Client: My target is a DRBM domain-containing protein from an Acidobacteriota bacterium: MKMSKVFADFKRINTQCELRRTLEFMIGKTTYRVEVLYCYSNPKSPWSAQAYSESHNAWKCVSNFPWVGERNEEAAIRAALSFLEDLGARRLHRLVA

The starting nanobody is: QVQLQESGGGLVQPGGSLRLSCAASGLLLKHYSVGWFRQAPGKEREFVAMIRAADGSTDYADSVKGRFTISRDNGKNTVYLQMDSLKPEDTAVYYCAALNFPGLPFSDERAYGSWGQGTQVTVSS

A model of the two together, with the target as the first chain:
């Protein structure tokens, strides 16, 4: 049920945040979807993000995605990419080892 | 797994200083905004200070502004709380936590997903 999953995810962040952009990045062999959020609860640093990874034609939430609170949208995107790059390097290490 | 460990608590006289440490394993603190909370006996846990992941900017509870300083050493995967000019009302168990949930204020403990077990600070004559 795609609508119910989207609705549940939207309700989880909807009370205090608005989705402003959805971006997709390929890091290593993994495609990530990053949702850029504006959060009214943190007016000094309202920009945040959350992420999903693509696996077997489905999107899964990235566990422990570390978010709240950048002063501008670009900072939130850079922080998201920095985390996902570290996560991707970890996955590559596990496959090689 | 993910583990945060506070240290540096102790007994100190009014006007004294302590430095608390929050060391992490299982996650890289450079990616997380980190907060300090405290809970005095019989009181609710309250926000003390936080340091942001990206630019290192900070926020403090009014009761500690000018006396406490939060800082970060990403090389040691550790966040610090320098506490100066300590008062008896600063007596509490101090907890560090990593910010994990968007949509809640950074002063709301529910915004944090990873917590340490706390370190006792006692300010007494």
């Amino acid at each position: 049920m795609k609508m119910s999953k989207v609705f549940a995810d939207f309700k989880r962040i909807n009370t205090q945040c608005e989705l402003r952009r959805t971006l997709e990045f390929m890091i290593g062999k993994t495609t990530y979807r990053v949702e850029v959020l504006y959060c009214y609860s943190n007016p000094k640093s309202p920009w945040s993000a959350q992420a999903y990874s693509e696996s077997h034609n489905a999107w899964k939430c990235v566990s422990n995605f570390p978010w709240v609170g950048e002063r501008n949208e670009e900072a939130a995107i850079r922080a998201a990419l920095s985390f996902l790059e570290d996560l991707g390097a970890r996955r590559l290490h596990r496959l090689v080892a | 797994q993910v583990q945060l460990q506070e240290s540096g608590g102790g007994l100190v006289q009014p006007g004294g200083s302590l430095r608390l440490s929050c060391a992490a394993s299982g996650l890289l603190l450079k990616h997380y905004s980190v907060g300090w909370f405290r809970q005095a006996p019989g009181k609710e846990r309250e926000f003390v200070a936080m340091i942001r992941a990206a630019d290192g900017s900070t926020d403090y509870a009014d009761s500690v502004k000018g006396r406490f300083t939060i800082s970060r050493d990403n090389g040691k995967n550790t966040v610090y709380l320098q506490m100066d000019s300590l008062k008896p009302e600063d007596t509490a168990v101090y907890y560090c936590a990593a910010l994990n949930f968007p949509g809640l204020p950074f002063s709301d403990e529910r915004a944090y997903g990873s917590w340490g077990q706390g370190t006792q600070v006692t300010v007494s004559s």

How does it sit?

Consultant: All structures and outcomes here are computed predictions, untested by experiment. Numbering is sequential along each chain, not by an antibody scheme.

In CDR1, binder Lys30 and His31 engage target Asp86, His31 also rests on target Ser82 and Phe83, and Tyr32 meets target Asn64 and Pro66. In CDR2, Arg52 hydrogen-bonds to target Ser45, and Ala54 touches target Glu70. Binder Asp55 and Asp59 form salt bridges with target Arg71 and Lys44, respectively. CDR3 reaches target Leu37, Ser41 and Asn42.

Client: What does p.Tyr32Glu/p.Ala54Val/p.Gly103Ser do to the interaction?

Consultant: It is predicted to loosen it severely. No reliable pose emerges, so the new contacts are unknown. The edits remove binder Tyr32's ring from target Pro66, add bulk near target Glu70, and put a hydroxyl where Gly103 grazes the target. Any could be responsible. The start remains the parent sequence.

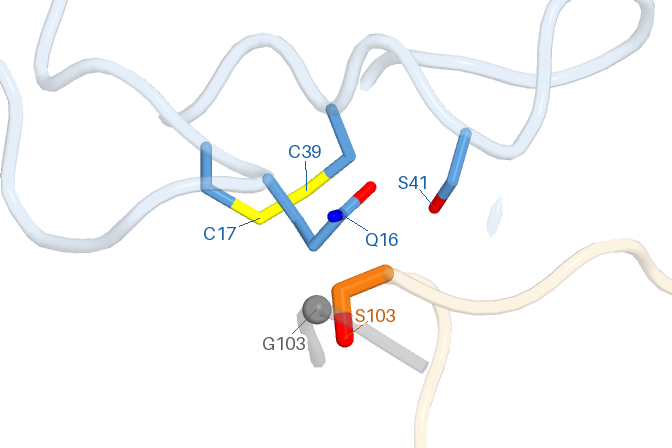
Binder p.Gly103Ser beside target Gln16, Cys17, Cys39 and Ser41, with the old side chain gray, the new one orange and target residues blue. Only one of the repeated predictions is pictured each time, with dashes for its possible hydrogen bonds; a bond that most other predictions lack is treated as absent in the text.

Client: Were the binder to carry p.Phe101Asn, how would it fare?

Consultant: Likely better, so this becomes the parent sequence. In CDR3, Phe101 only brushes target Trp67, and asparagine makes no lasting contact. The pose shifts, bringing binder Arg52 against target Glu70 and Arg71, while Tyr32 loses its bond to target Asn64. The benefit may be indirect, with a smaller residue letting the loops settle differently.

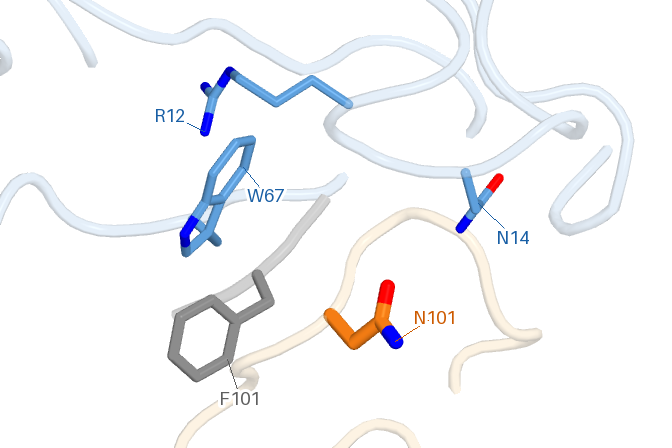
Binder p.Phe101Asn near target Arg12, Asn14 and Trp67.

Client: Does p.Ser57Val improve or worsen binding?

Consultant: It worsens predicted binding. In the parent sequence, Ser57 of CDR2 hydrogen-bonds to target Arg71. Valine lacks the hydroxyl and makes no consistent contact. The pose moves, and binder Arg52 and Ala53 lose contacts with target Glu70, suggesting serine helps seat this loop.

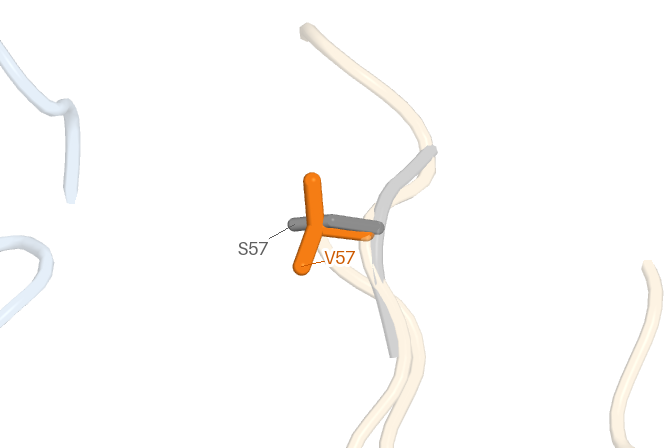
Binder p.Ser57Val, with the old binder laid onto the new pose and no target residue close enough to draw.

Client: Is the p.Arg52Phe design a stronger binder or a weaker one?

Consultant: A weaker one, by prediction. Binder Arg52 hydrogen-bonds to target Ser45 and the Lys44 backbone, and lies against Glu70 and Arg71. Phenylalanine merely rests on Ser45, and binder Ala53 and Ala54 lose their backbone bonds to target Glu70. Arginine's reach and hydrogen bonding apparently outweigh any repulsion from target Arg71.

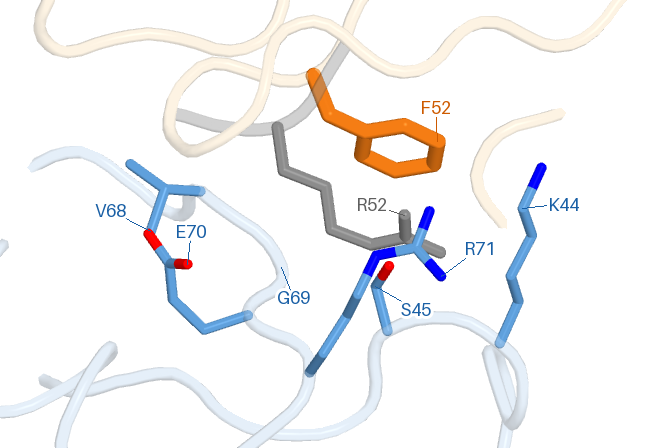
Binder p.Arg52Phe among target Lys44, Ser45, Glu70 and Arg71.

Client: Summarise the consequence of p.Leu99Pro/p.Pro102Gly/p.Pro105Asp.

Consultant: Reduced binding is expected. Binder Leu99 sits on target Val68, and Pro102 nestles against target Cys39, Ser48 and Trp67; their replacements only skim the surface. Binder Asp105 gains a backbone bond to target Ser41. Lost packing or altered CDR3 stiffness could explain the decline, but the edits cannot be separated.

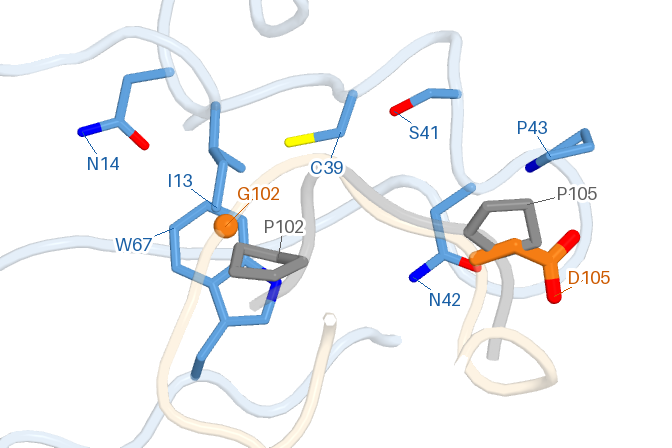
Binder p.Pro102Gly/p.Pro105Asp near target Cys39, Ser41, Asn42 and Trp67.

Client: What does p.Leu99Arg do to the interaction?

Consultant: It loosens the modelled interaction greatly. Binder position 99 trades its packing on target Val68 for a hydrogen bond to target Asn42, and CDR2 loses contacts with target Glu70 and Arg71. A charge seems poorly suited to this nonpolar patch.

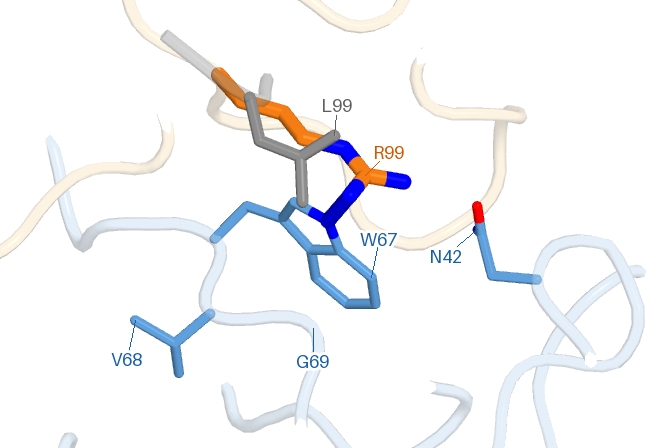
Binder p.Leu99Arg near target Asn42, Trp67 and Val68.

Client: How would a binder with p.Phe106Leu fare against the parent sequence?

Consultant: Likely far worse. Binder Phe106 lies against target Lys44 and Ser45 while its backbone bonds to target Asn42. Leucine gives all that up and touches target Trp67 instead. The broad ring probably holds CDR3 against this target loop.

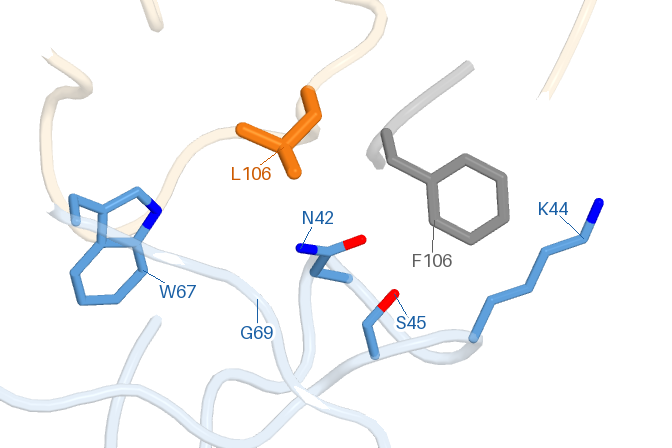
Binder p.Phe106Leu near target Asn42, Lys44, Ser45 and Trp67.

Client: Does p.Pro102Arg help or hurt?

Consultant: It hurts predicted binding. Arginine at this binder position keeps touching target Trp67 and hydrogen-bonds to target Gln50, but loses proline's fit against Cys39 and Ser48. A compact ring seems to suit this spot better than a long, flexible chain.

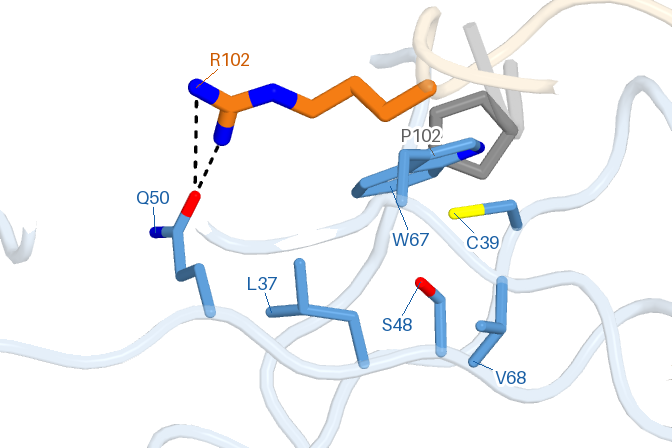
Binder p.Pro102Arg among target Cys39, Ser48, Gln50 and Trp67.

Client: Is p.Arg52Asp/p.Asp55Phe/p.Leu99Tyr stronger or weaker?

Consultant: Much weaker in the prediction, with no dependable pose. The edits replace binder Arg52 with an acid near target Glu70, remove Asp55's salt bridge to target Arg71, and put a phenol where leucine meets target Val68. Charge repulsion is plausible, but no single edit can be blamed.

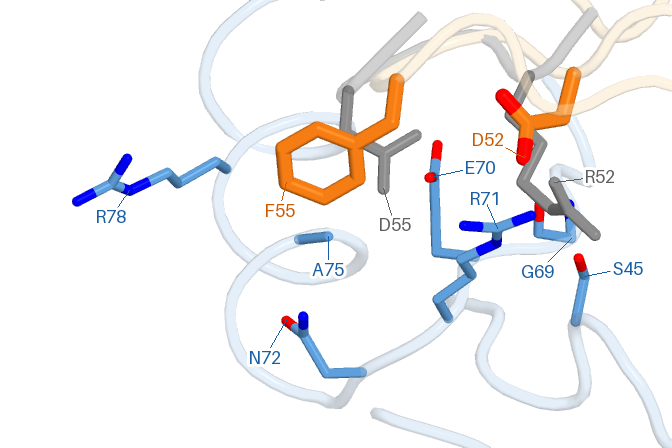
Binder p.Arg52Asp/p.Asp55Phe near target Ser45, Glu70 and Arg71.

Client: What is the consequence of p.Leu104Ala?

Consultant: Essentially unaltered binding is predicted, and the parent sequence stays. Binder Leu104 bonds to target Asn42 through its backbone, whereas alanine only grazes Ser41 and Asn42. A few contacts elsewhere also lapse without evident cost. The leucine side chain appears dispensable.

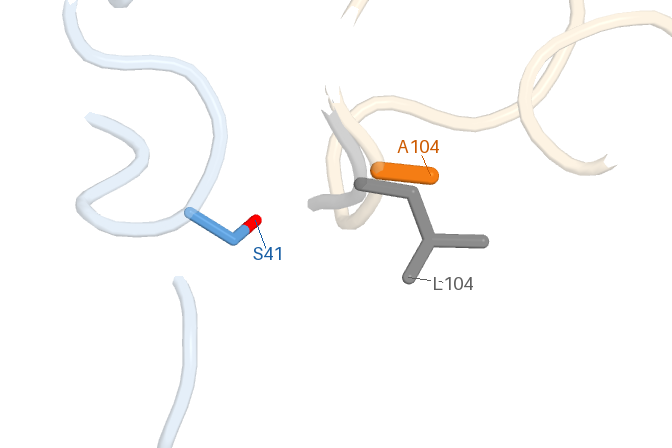
Binder p.Leu104Ala beside target Ser41.

Client: What does p.Gly103Ala do to the interaction?

Consultant: It tightens the predicted interaction and is carried forward. Binder Gly103 offers a backbone bond to target Ser41, while alanine brings a methyl group against target Gln16. That may fill a small gap and steady CDR3. Serine appears here only alongside other edits, so its own effect is unknown.

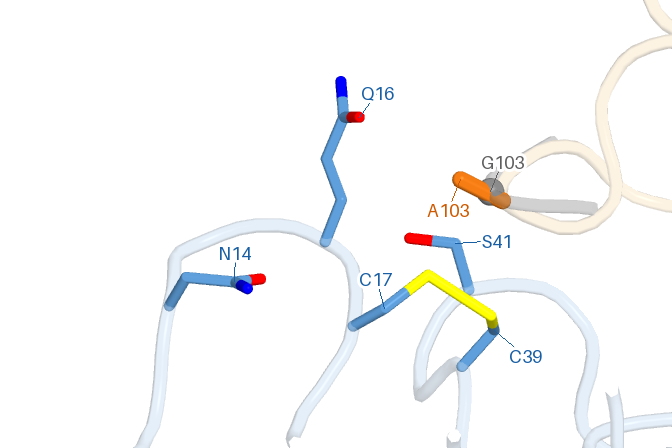
Binder p.Gly103Ala near target Gln16, Cys17, Cys39 and Ser41.

Client: How would the binder fare with p.Ser33Leu/p.Leu99Phe/p.Leu104Val?

Consultant: Likely better, making this the new parent sequence. Binder Leu33 rests on target Gly69, which serine scarcely reaches. Phe99 covers target Trp67 as well as Val68, and Val104 keeps the backbone bond to target Asn42. Binder Asp59 regains its salt bridge to target Lys44, and Pro102 bonds to target Asn42. Broader nonpolar contact may be the reason, though the credit belongs to the set.

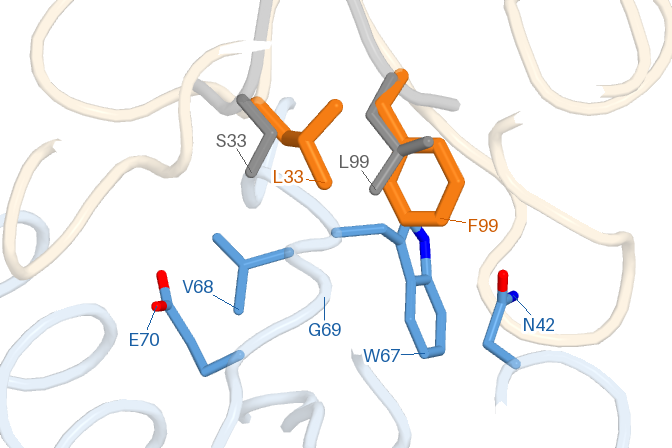
Binder p.Ser33Leu/p.Leu99Phe near target Trp67, Val68 and Gly69.

Client: Does p.His31Ile improve or worsen binding?

Consultant: It worsens predicted binding sharply. Binder His31 touches target Pro66, Ser82, Phe83 and Asp86, and hydrogen-bonds to Asp86. Isoleucine keeps only Pro66 and Phe83. This partly polar site seems to need a side chain that both packs and hydrogen-bonds.

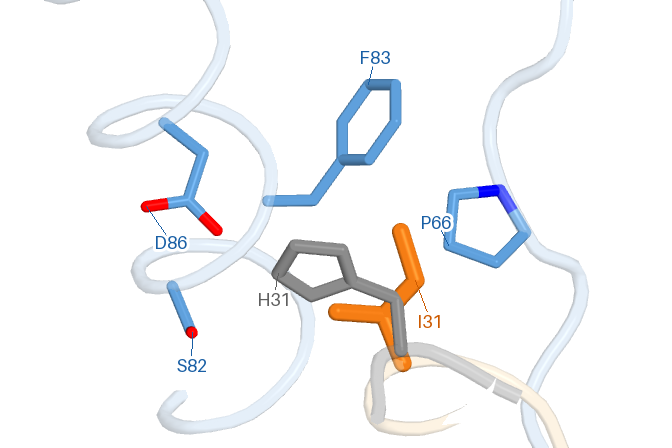
Binder p.His31Ile against target Pro66, Ser82, Phe83 and Asp86.

Client: Would p.Tyr32Asp/p.Asp55Asn/p.Phe99Tyr bind more strongly or more weakly?

Consultant: Far more weakly, the prediction says, and no credible pose results. Binder Tyr32's ring leaves target Pro66, position 55 loses its charge near target Glu70, and position 99 gains a hydroxyl by target Trp67 and Val68. An acid at 32 and tyrosine at 99 each recur in designs lacking a pose, but neither is tried alone.

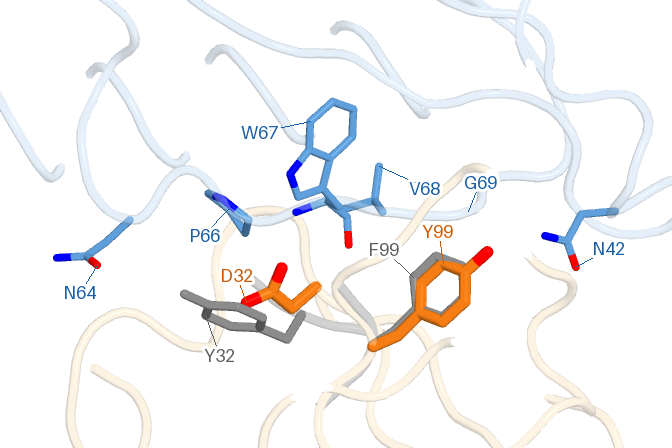
Binder p.Tyr32Asp/p.Phe99Tyr, laid onto the earlier design's pose, near target Pro66, Trp67 and Val68.

Client: Summarise the effect of p.Pro102Gly/p.Pro105Asp/p.Phe106Tyr.

Consultant: Greatly reduced binding is expected. Binder Gly102 only brushes the target Cys39, Ser48 and Trp67 surface that proline fills. Position 105 remains peripheral, and Tyr106 keeps phenylalanine's contacts. Binder Ala103 also leaves target Gln16. Removing both prolines may slacken CDR3, though a cost from tyrosine cannot be excluded.

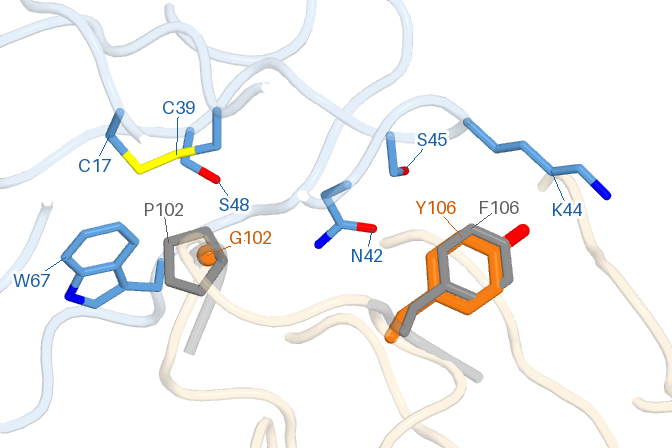
Binder p.Pro102Gly/p.Phe106Tyr near target Cys39, Lys44, Ser45, Ser48 and Trp67.

Client: What does p.Ala54Gly do to the interaction?

Consultant: Nothing notable; the modelled interaction holds, and the edit is not kept. Binder position 54 loses its packing on target Glu70 and Ala75, but retains the backbone bond to Glu70 and adds one to target Arg78. Binder Asp55 now touches target Ala75. These exchanges may roughly cancel.

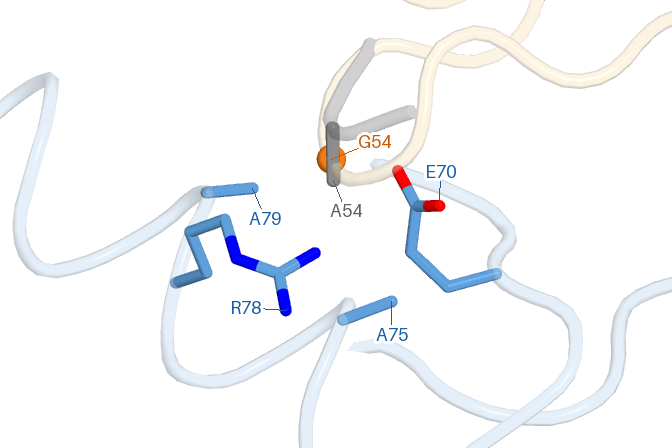
Binder p.Ala54Gly near target Glu70, Ala75 and Arg78.

Client: Which design is best overall?

Consultant: The one carrying p.Ser33Leu/p.Leu99Phe/p.Phe101Asn/p.Gly103Ala/p.Leu104Val. It is predicted to bind far better than the start, with a confidently modelled interface.

Its sequence is: QVQLQESGGGLVQPGGSLRLSCAASGLLLKHYLVGWFRQAPGKEREFVAMIRAADGSTDYADSVKGRFTISRDNGKNTVYLQMDSLKPEDTAVYYCAAFNNPAVPFSDERAYGSWGQGTQVTVSS

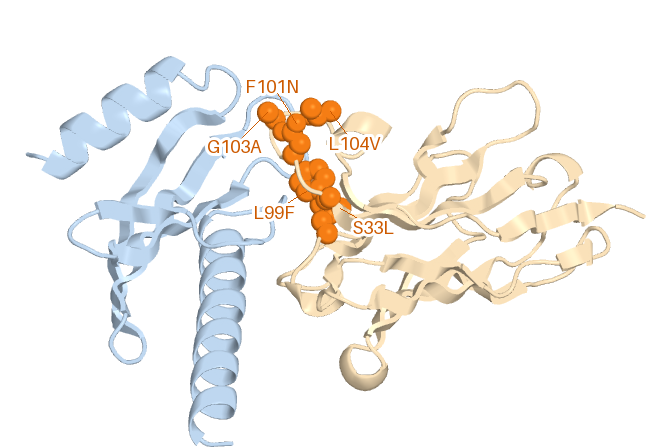
The final complex, with the target pale blue, the binder pale orange and side chains that differ from the start as orange spheres.

Client: What does this target want from a binder?

Consultant: The predictions favor His31 at target Asp86, Arg52 spanning target Ser45 and Glu70, compact Pro102 against target Cys39, Ser48 and Trp67, and Phe106 on target Lys44 and Ser45. Replacing any of these binder residues alone lowers predicted binding, as does swapping Ser57 for valine, although Ser57 is not among the final contacts.

They also favor a nonpolar residue at binder position 99 over target Val68, asparagine over phenylalanine at 101, and alanine at 103 beside target Gln16. Leu33 and Phe99 belong to the best design, but are not tested separately. Binder Lys30 and Asp59 supply salt bridges, and the CDR2 and CDR3 backbones bond to target Glu70 and Asn42, respectively. Positions 54 and 104 tolerate smaller side chains.

Avoid arginine at binder positions 99 and 102, where a new hydrogen bond does not appear to repay lost packing. On less direct evidence, be wary of acids at 32 or 52, tyrosine at 99, and removing both CDR3 prolines.